Side-chain edits in a minibinder against Discriminator of mRNA degradation

The target, Discriminator of mRNA degradation or a domain of it: MTKMWWCHGVYNVYEYGRFKMSSTYARRVNAKTQVDAACEIVEWYAEFNAIEYMYEIVTINVVQIDTSLIQ

The starting binder, a 90-residue minibinder: MSKRELRKIIKEDEKELEKLYKELLELYREKGEYIVFVRARHLELMKKAIKENGWKVVEEEEVKNGDGYFYVEGRPPEPGIFFYLIAIKQ

Predicted starting complex, target first:
């Protein structure tokens, strides 16, 4: 059964392979399990990688959203 | 790239990460339970931050389904391994 998750954490940015900065992200994810939600975050950021910039997910905090209160 | 050069790159991000890890732990202070997936190469730094900020790791488990990429200049991305941690505030 698919659940709604709030995912947040830290990522690193590398410019031409050299560390540039760390920052935070937050995103809502629909997934069956907590691990599936975490994997989706990793896959999502991988889509933004390019020759000049690489985004590396470092941490993922996954919190289930209680959708029973949403009507 | 030499092993020394790689360690220098890793050390450059650790200062930023220590600051952010403290902030993350503070977000969960009132709940008293902190649950996180952390990339394997940053696991020890996260465990250090947990301990230094008054928390205790009570569960640690490898998760192979985290397919992140770490790109080092001139090298192919490495597959990512994450660890699932549960920590409780002491």
């Amino acid at each position: 059964m698919t659940k709604m998750w709030w995912c947040h954490g830290v990522y690193n940015v590398y410019e031409y392979g050299r560390f540039k900065m760390s920052s935070t992200y937050a995103r809502r994810v629909n997934a069956k399990t907590q691990v599936d939600a975490a994997c989706e975050i990793v896959e999502w950021y991988a889509e933004f990688n390019a020759i000049e910039y690489m985004y590396e997910i470092v941490t993922i905090n996954v919190v289930q959203i209680d959708t029973s209160l949403i009507q | 790239m030499s092993k020394r050069e790689l360690r220098k790159i890793i050390k450059e991000d650790e200062k930023e990460l220590e600051k952010l890890y403290k902030e993350l732990l503070e977000l969960y202070r009132e709940k008293g339970e902190y649950i996180v997936f952390v990339r394997a190469r940053h696991l020890e730094l996260m465990k250090k931050a947990i301990k230094e900020n008054g928390w205790k790791v009570v569960e640690e488990e490898e998760v192979k389904n985290g397919d992140g990429y770490f790109y080092v200049e001139g090298r192919p991305p490495e597959p990512g391994i994450f660890f699932y941690l549960i920590a409780i505030k002491q």

Every structure and binding outcome described here is computed rather than measured.

The site consists mostly of target strands, with a helix alongside. The binder's first helix lies across target His8, Val10, Asn12, Tyr14, Phe19, Ser22 and Ser23. Its first strand forms backbone hydrogen bonds with target Val58 and Ile60, while binder Phe37 and Phe82 reach toward the target helix bearing Val35, Ala38 and Val42. Binder Arg39 and Arg41 both pair with target Glu56. All edits are in the binder, and each variant is built from and compared with the current lead, initially the starting design.

When Asp13Glu + Leu20Thr is introduced into the current lead, predicted binding declines sharply. Both positions are in the first helix, where Asp13 hydrogen-bonds to target Asn12 and rests against target Phe19, and Leu20 covers target Val10, Ser22 and Ser23. Glutamate lengthens the acidic side chain, while threonine offers less nonpolar surface than leucine and suits helices less well. The variant cannot be placed reliably on the target, and this comparison does not separate the two edits.

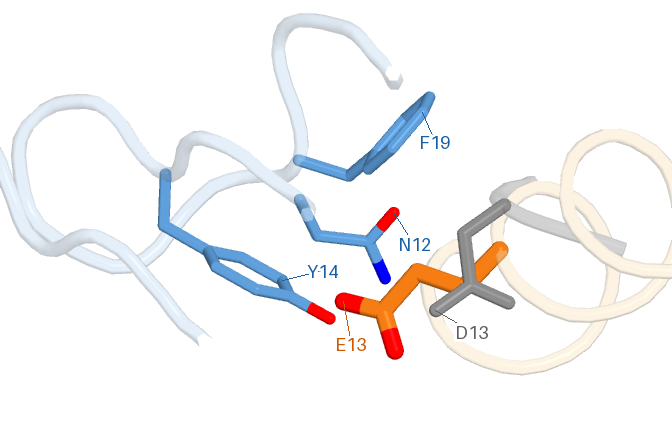
Asp13Glu overlaid on the lead's pose, with the old side chain gray, the new one orange, and target Asn12, Tyr14 and Phe19 blue. Here and below, any dashes link polar atoms that lie close in one sampled model; a bond that most other predictions lack is treated as absent in the text.

The Arg41Met variant, set against the current lead, is predicted to bind much more weakly. From the second helix, Arg41 makes a hydrogen bond to target Tyr14 and a salt bridge to target Glu56. Methionine is long but uncharged, and only grazes that glutamate. A new contact between binder Tyr21 and target Val10 does not compensate, which suggests that arginine's charged, hydrogen-bonding tip is what matters here.

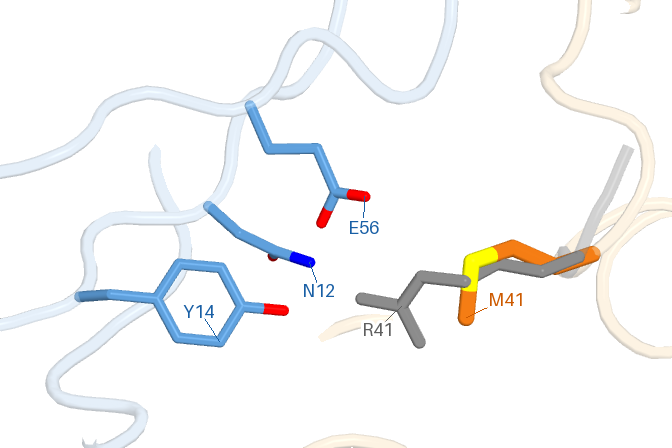
Arg41Met beside target Asn12, Tyr14 and Glu56.

Once Leu17Phe + Tyr28Ser is made, the binder is expected to grip the target far more loosely than the current lead does. In the first helix, Leu17 touches target Val58, while Tyr28 hydrogen-bonds to target His8 and lies against it and target Asn61. No dependable binding arrangement emerges for the variant. Phenylalanine may crowd the first spot, serine may fall short of the second, or both.

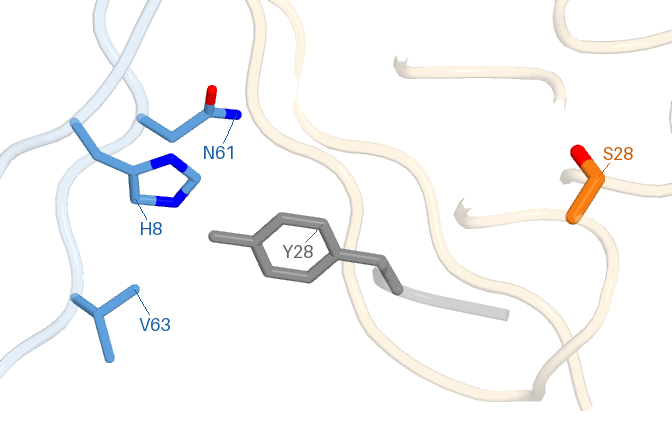
Tyr28Ser overlaid on the lead's pose, with target His8, Asn61 and Val63.

Against the target, the Tyr69Val form is predicted to perform far worse than the current lead. Tyr69 sits in a binder loop and has no persistent contact with the target, yet with valine the binder's placement becomes uncertain. The contacts do not explain this loss, although an effect on the binder's own fold is possible.

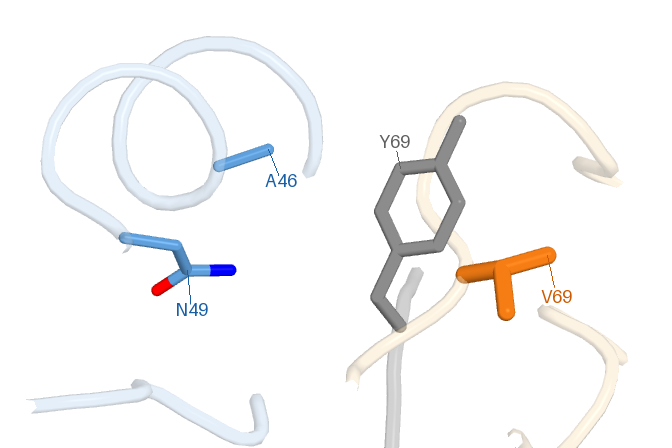
Tyr69Val with target Ala46 and Asn49.

The Arg41His + Tyr71Trp variant is predicted to lose affinity for the target. His41 hydrogen-bonds to target Glu56, but arginine's salt bridge and its bond to target Tyr14 are gone. Loop residue Trp71 brushes target Met54, where tyrosine had no lasting contact, and binder Tyr21 loses touch with target Val58. The setback is smaller than with Arg41Met, perhaps because histidine keeps a polar link, though the second edit clouds that comparison.

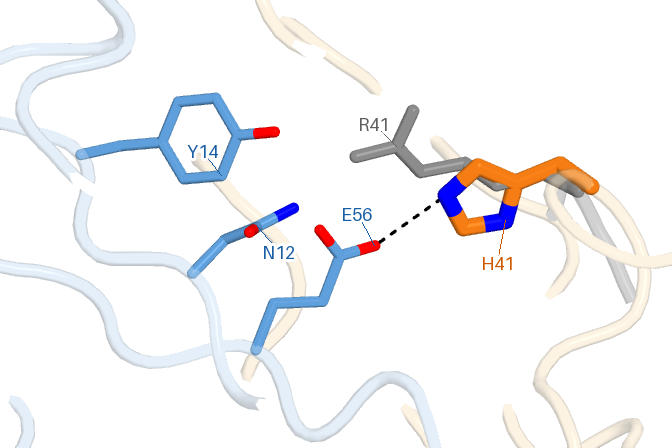
Arg41His beside target Asn12, Tyr14 and Glu56.

For Asp13Val + Arg41Ile, the computed result is a large loss of binding relative to the current lead. The original side chains make polar links to target Asn12, Tyr14 and Glu56. Their replacements are branched hydrocarbons that can supply neither hydrogen bonds nor charge. The variant finds no convincing fit, plausibly because this polar patch is left short of partners.

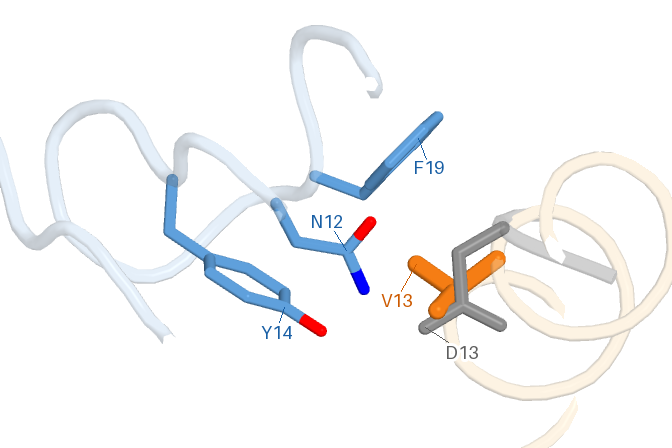
Asp13Val overlaid on the lead's pose, with target Asn12, Tyr14 and Phe19.

When Phe37Leu is introduced, modelled binding falls steeply. Phe37, in the first strand, pairs its backbone with target Ile60 and sets its ring among target Gln34, Val35, Ala38, Ile60 and Val62. With leucine, the complex is no longer well defined. Since this edit stands alone, being hydrophobic appears insufficient here: the space between the target's helix and strand probably needs the larger, flat ring.

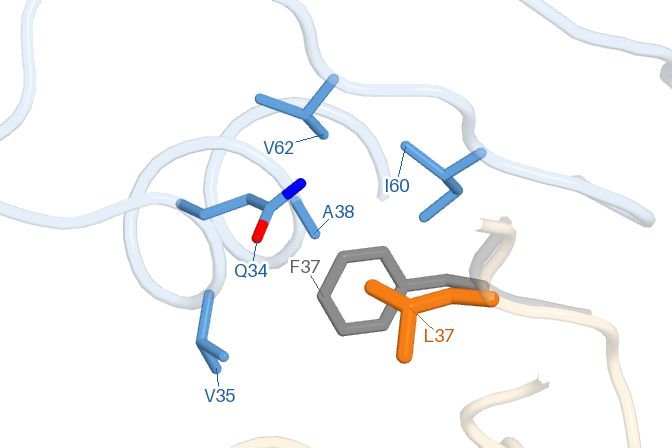
Phe37Leu among target Gln34, Val35, Ala38, Ile60 and Val62.

Compared with the current lead, Tyr28Gln + Tyr84His binds much more weakly in the prediction. Tyr28 offers target His8 a hydrogen bond and gives both it and target Asn61 a ring to lean on, whereas Tyr84, in the third strand, only skims target Gln34. The variant's position is too uncertain to read contacts from. Losing the ring at 28 is a reasonable suspect, but that position has changed only alongside another.

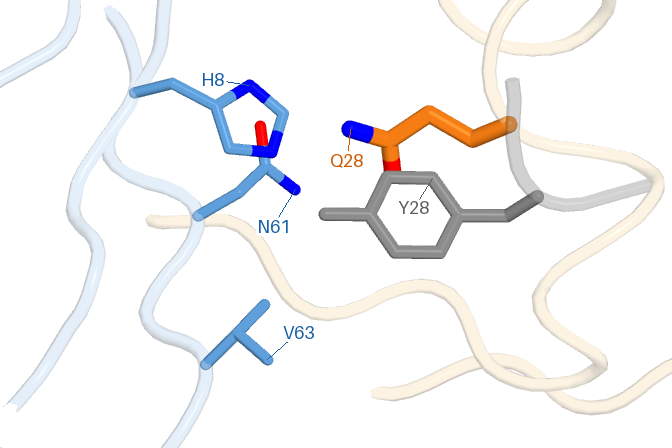
Tyr28Gln overlaid on the lead's pose, with target His8, Asn61 and Val63.

With Leu20Phe + Phe70Gly in place, the binder is expected to hold the target far more loosely. Leu20 lies over target Val10, Ser22 and Ser23, while loop residue Phe70 has no regular partner on the target. One edit adds bulk at the interface, and the other removes a ring and makes the backbone more flexible. The variant yields no trustworthy complex, so contacts cannot tell which matters.

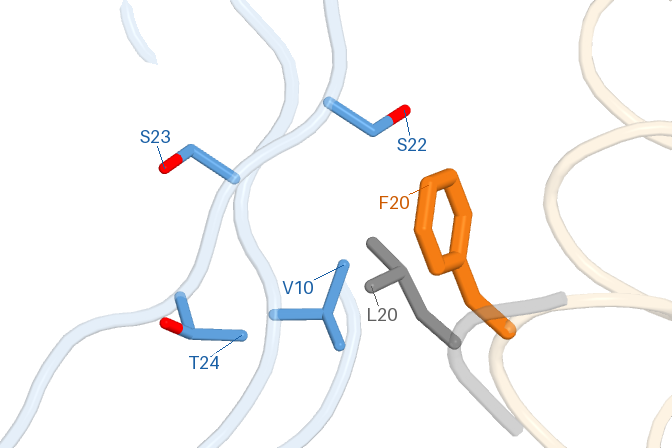
Leu20Phe overlaid on the lead's pose, with target Val10, Ser22, Ser23 and Thr24.

The Ile35Leu + Arg41Ile form is computed to fare much worse than the current lead. Ile35, in the first strand, bonds to target Asn61 through its backbone, which leucine could in principle also do. Isoleucine at 41, however, cannot reproduce arginine's links to target Tyr14 and Glu56. The variant has no reliable placement, and Arg41Met makes position 41 the likelier cause without clearing Ile35Leu.

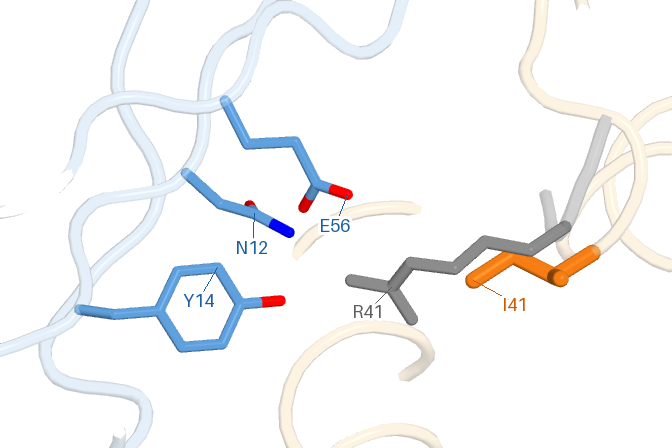
Arg41Ile overlaid on the lead's pose, with target Asn12, Tyr14 and Glu56.

The Phe82Leu variant is predicted to lose a great deal of affinity. From the third strand, Phe82 presses against target Val42, Ile57 and Ile60, whereas leucine only just reaches target Val42 and Ile60. The binder also shifts, and its Arg39 stops packing against target Glu56. The ring seems to fill out this hydrophobic patch and so help seat the binder.

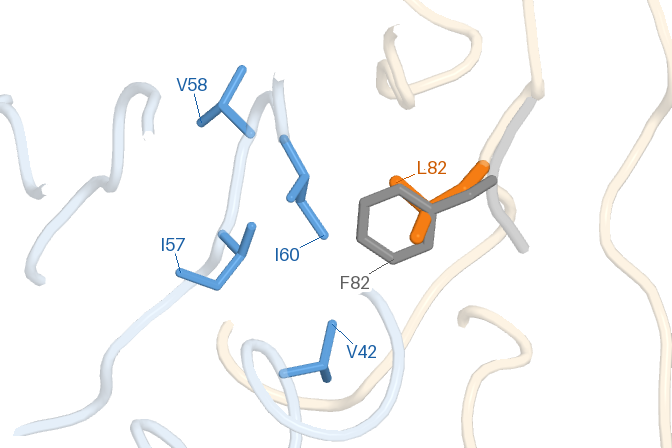
Phe82Leu with target Val42, Ile57, Val58 and Ile60.

For Leu17Phe alone, the result is a large loss in predicted binding. Leu17 meets target Val58 in the middle of the interface, and with phenylalanine the binder has no clear position on the target. A rigid ring is probably too bulky for this spot. Because this edit is so damaging by itself, the earlier Leu17Phe + Tyr28Ser result says little about Tyr28.

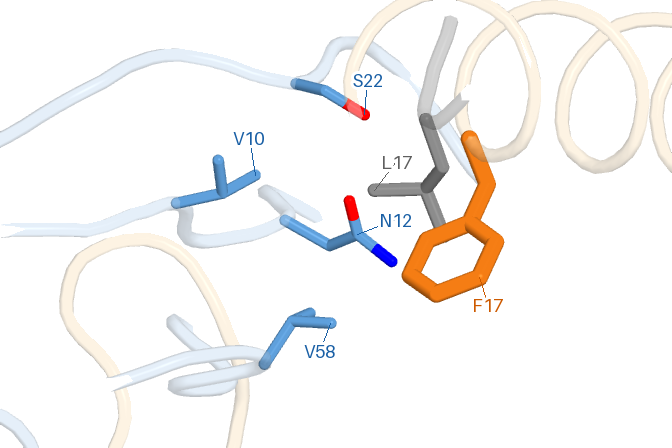
Leu17Phe overlaid on the lead's pose, with target Val10, Asn12, Ser22 and Val58.

When Glu16Ser + Leu24Gln is introduced, predicted binding improves. Both edits lie in the first helix. Glu16 rests on target Phe19 and Ser22, and the shorter serine keeps the former contact while hydrogen-bonding to both the backbone and side chain of target Ser22. Gln24 preserves leucine's contact with target Val10 and adds a hydrogen bond to target His8. Binder His42 also gains one to target Glu56. Satisfying polar groups while retaining packing probably explains the gain, though neither edit can be credited alone. Both are carried forward, and this variant becomes the current lead.

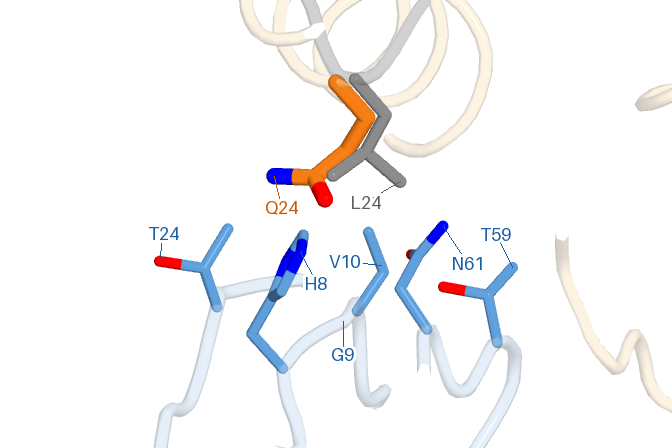
Leu24Gln with target His8, Gly9, Val10, Thr24, Thr59 and Asn61.

Set against this lead, Ser16Gln + Phe37Ser is predicted to bind far more weakly. Glutamine may be too long to repeat serine's bonds to target Ser22, and serine at 37 offers little to the nonpolar pocket around target Val35, Ala38, Ile60 and Val62. No credible bound arrangement results. As even leucine is a poor substitute for Phe37, removing the ring could be enough to explain the loss.

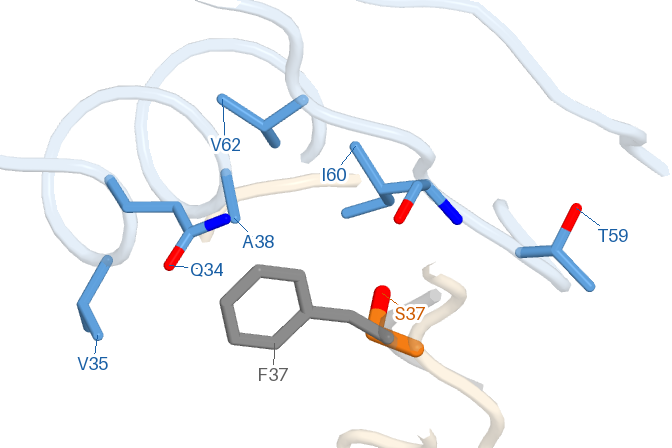
Phe37Ser overlaid on the lead's pose, with target Gln34, Val35, Ala38, Ile60 and Val62.

Once Leu17Tyr + Arg41Asp is made, the expected grip is much looser than the current lead's. Tyrosine puts a ring where leucine meets target Val58, and aspartate puts a negative charge where arginine pairs with target Glu56. The variant's contacts cannot be assigned with confidence, but crowding and a broken charge pair would both agree with the single edits at these positions.

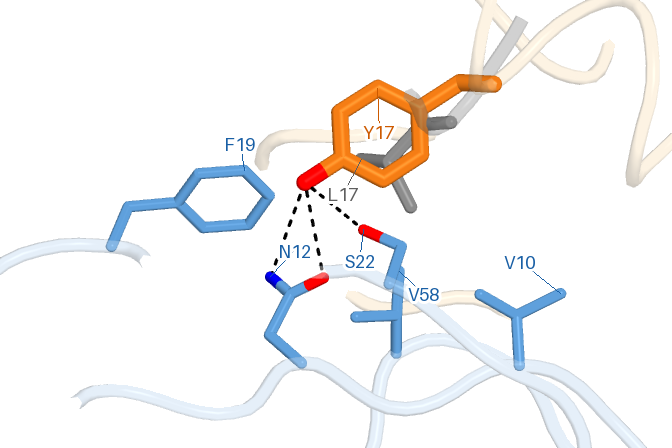
Leu17Tyr with target Val10, Asn12, Phe19, Ser22 and Val58.

The Gly74Met form is predicted to perform about on a par with the current lead. This loop glycine has no consistent target contact, and methionine makes only a glancing one with target Met54, while binder Asn65 loses its contact with target Cys39. Such peripheral changes seem to count for little, and the edit is not kept.

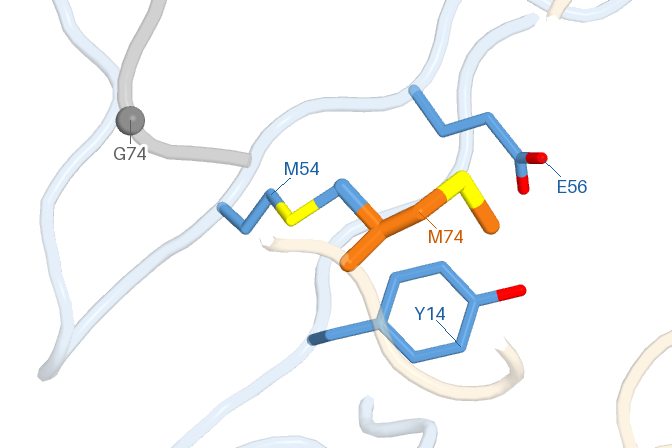
Gly74Met with target Tyr14, Met54 and Glu56, the earlier binder overlaid on the variant's pose.

The Val36Trp + Glu73Ser variant is predicted to lose much of its affinity. Val36, in the first strand, sits against target Thr59 and Asn61, while loop residue Glu73 has no stable target contact in the current lead. Where the variant would sit on the target is unclear. Bulky tryptophan may disturb the strand pairing, though its effect is not isolated.

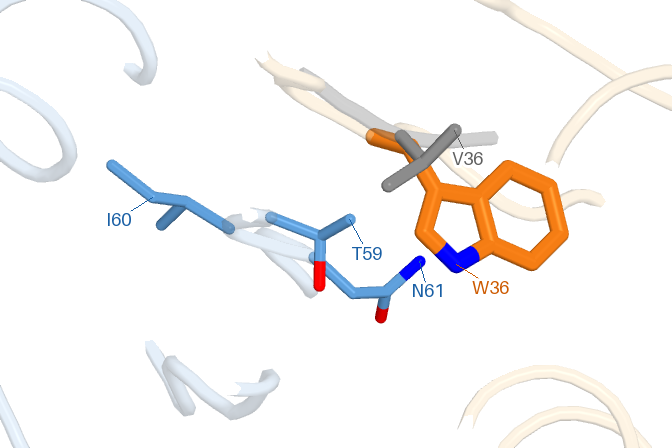
Val36Trp with target Thr59, Ile60 and Asn61.

For Asp13Glu, the computed result is a gain in binding over the current lead. Like the aspartate it replaces, Glu13 hydrogen-bonds to target Asn12 and Tyr14, rests on target Phe19 and sits near the like charge of target Glu56. Binder Asn65 loses its contact with target Cys39. These contacts do not explain the gain, though the extra methylene may allow better bond geometry. The edit joins the current lead. It also casts suspicion on Leu20Thr in the earlier pairing, although positions 16 and 24 have changed since.

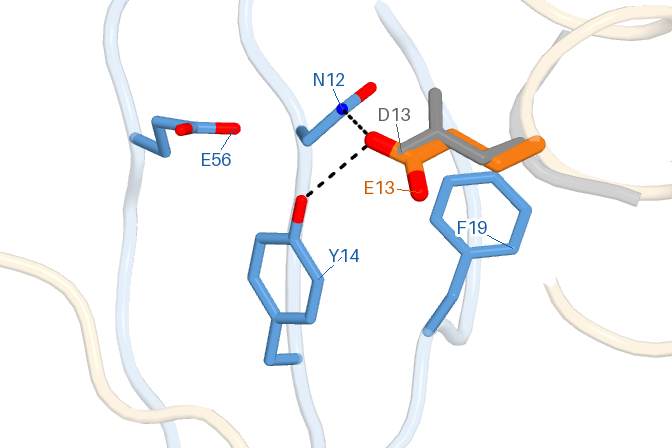
Asp13Glu with target Asn12, Tyr14, Phe19 and Glu56.

When Leu20Phe is introduced, predicted binding holds about steady. The ring keeps leucine's contacts with target Val10, Ser22 and Ser23 and adds target Thr24, while binder Glu13 and Phe70 gain packing against target Tyr14 and Val42, respectively. More contact need not mean a better design, and Leu20 stays. The earlier Leu20Phe + Phe70Gly loss may therefore stem from the glycine, though the lead was different then.

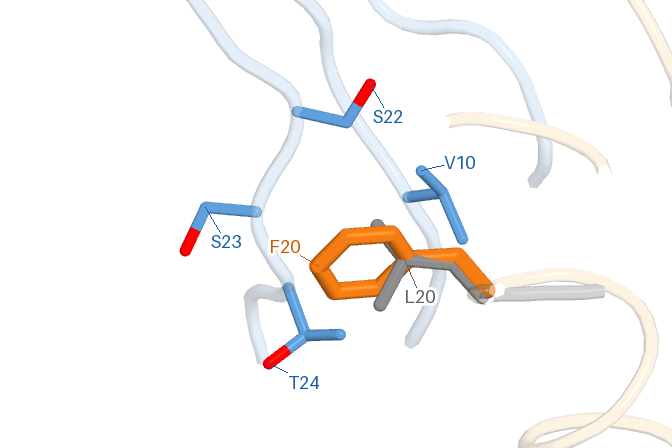
Leu20Phe with target Val10, Ser22, Ser23 and Thr24.

The best design overall carries Asp13Glu + Glu16Ser + Leu24Gln, has a confidently modelled interface, and is predicted to bind far better than the start: MSKRELRKIIKEEEKSLEKLYKEQLELYREKGEYIVFVRARHLELMKKAIKENGWKVVEEEEVKNGDGYFYVEGRPPEPGIFFYLIAIKQ

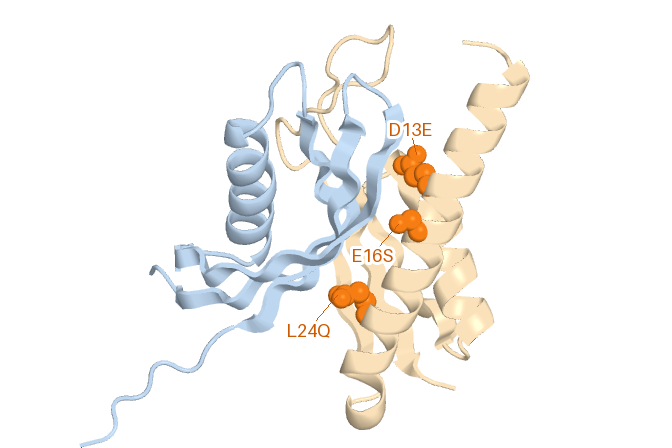
The final complex, with the target pale blue, the binder pale orange and the side chains that differ from the start as orange spheres.

The predictions favor a binder that pairs its first strand with target Val58 and Ile60, fills the neighboring hydrophobic patches with phenylalanines at 37 and 82, and presents Arg41 to target Tyr14 and Glu56. Along the first helix, they favor Glu13 facing target Asn12 and Tyr14, and Ser16 together with Gln24 for hydrogen bonds to target Ser22 and His8. Binder position 17 suits leucine, while 20 accepts leucine or phenylalanine. The predictions argue against shrinking Phe37 or Phe82, removing the positive charge at 41, putting a ring at 17, or replacing loop residue Tyr69 with valine. Keeping binder Tyr28 and Val36 also looks prudent, though that evidence comes only from paired edits.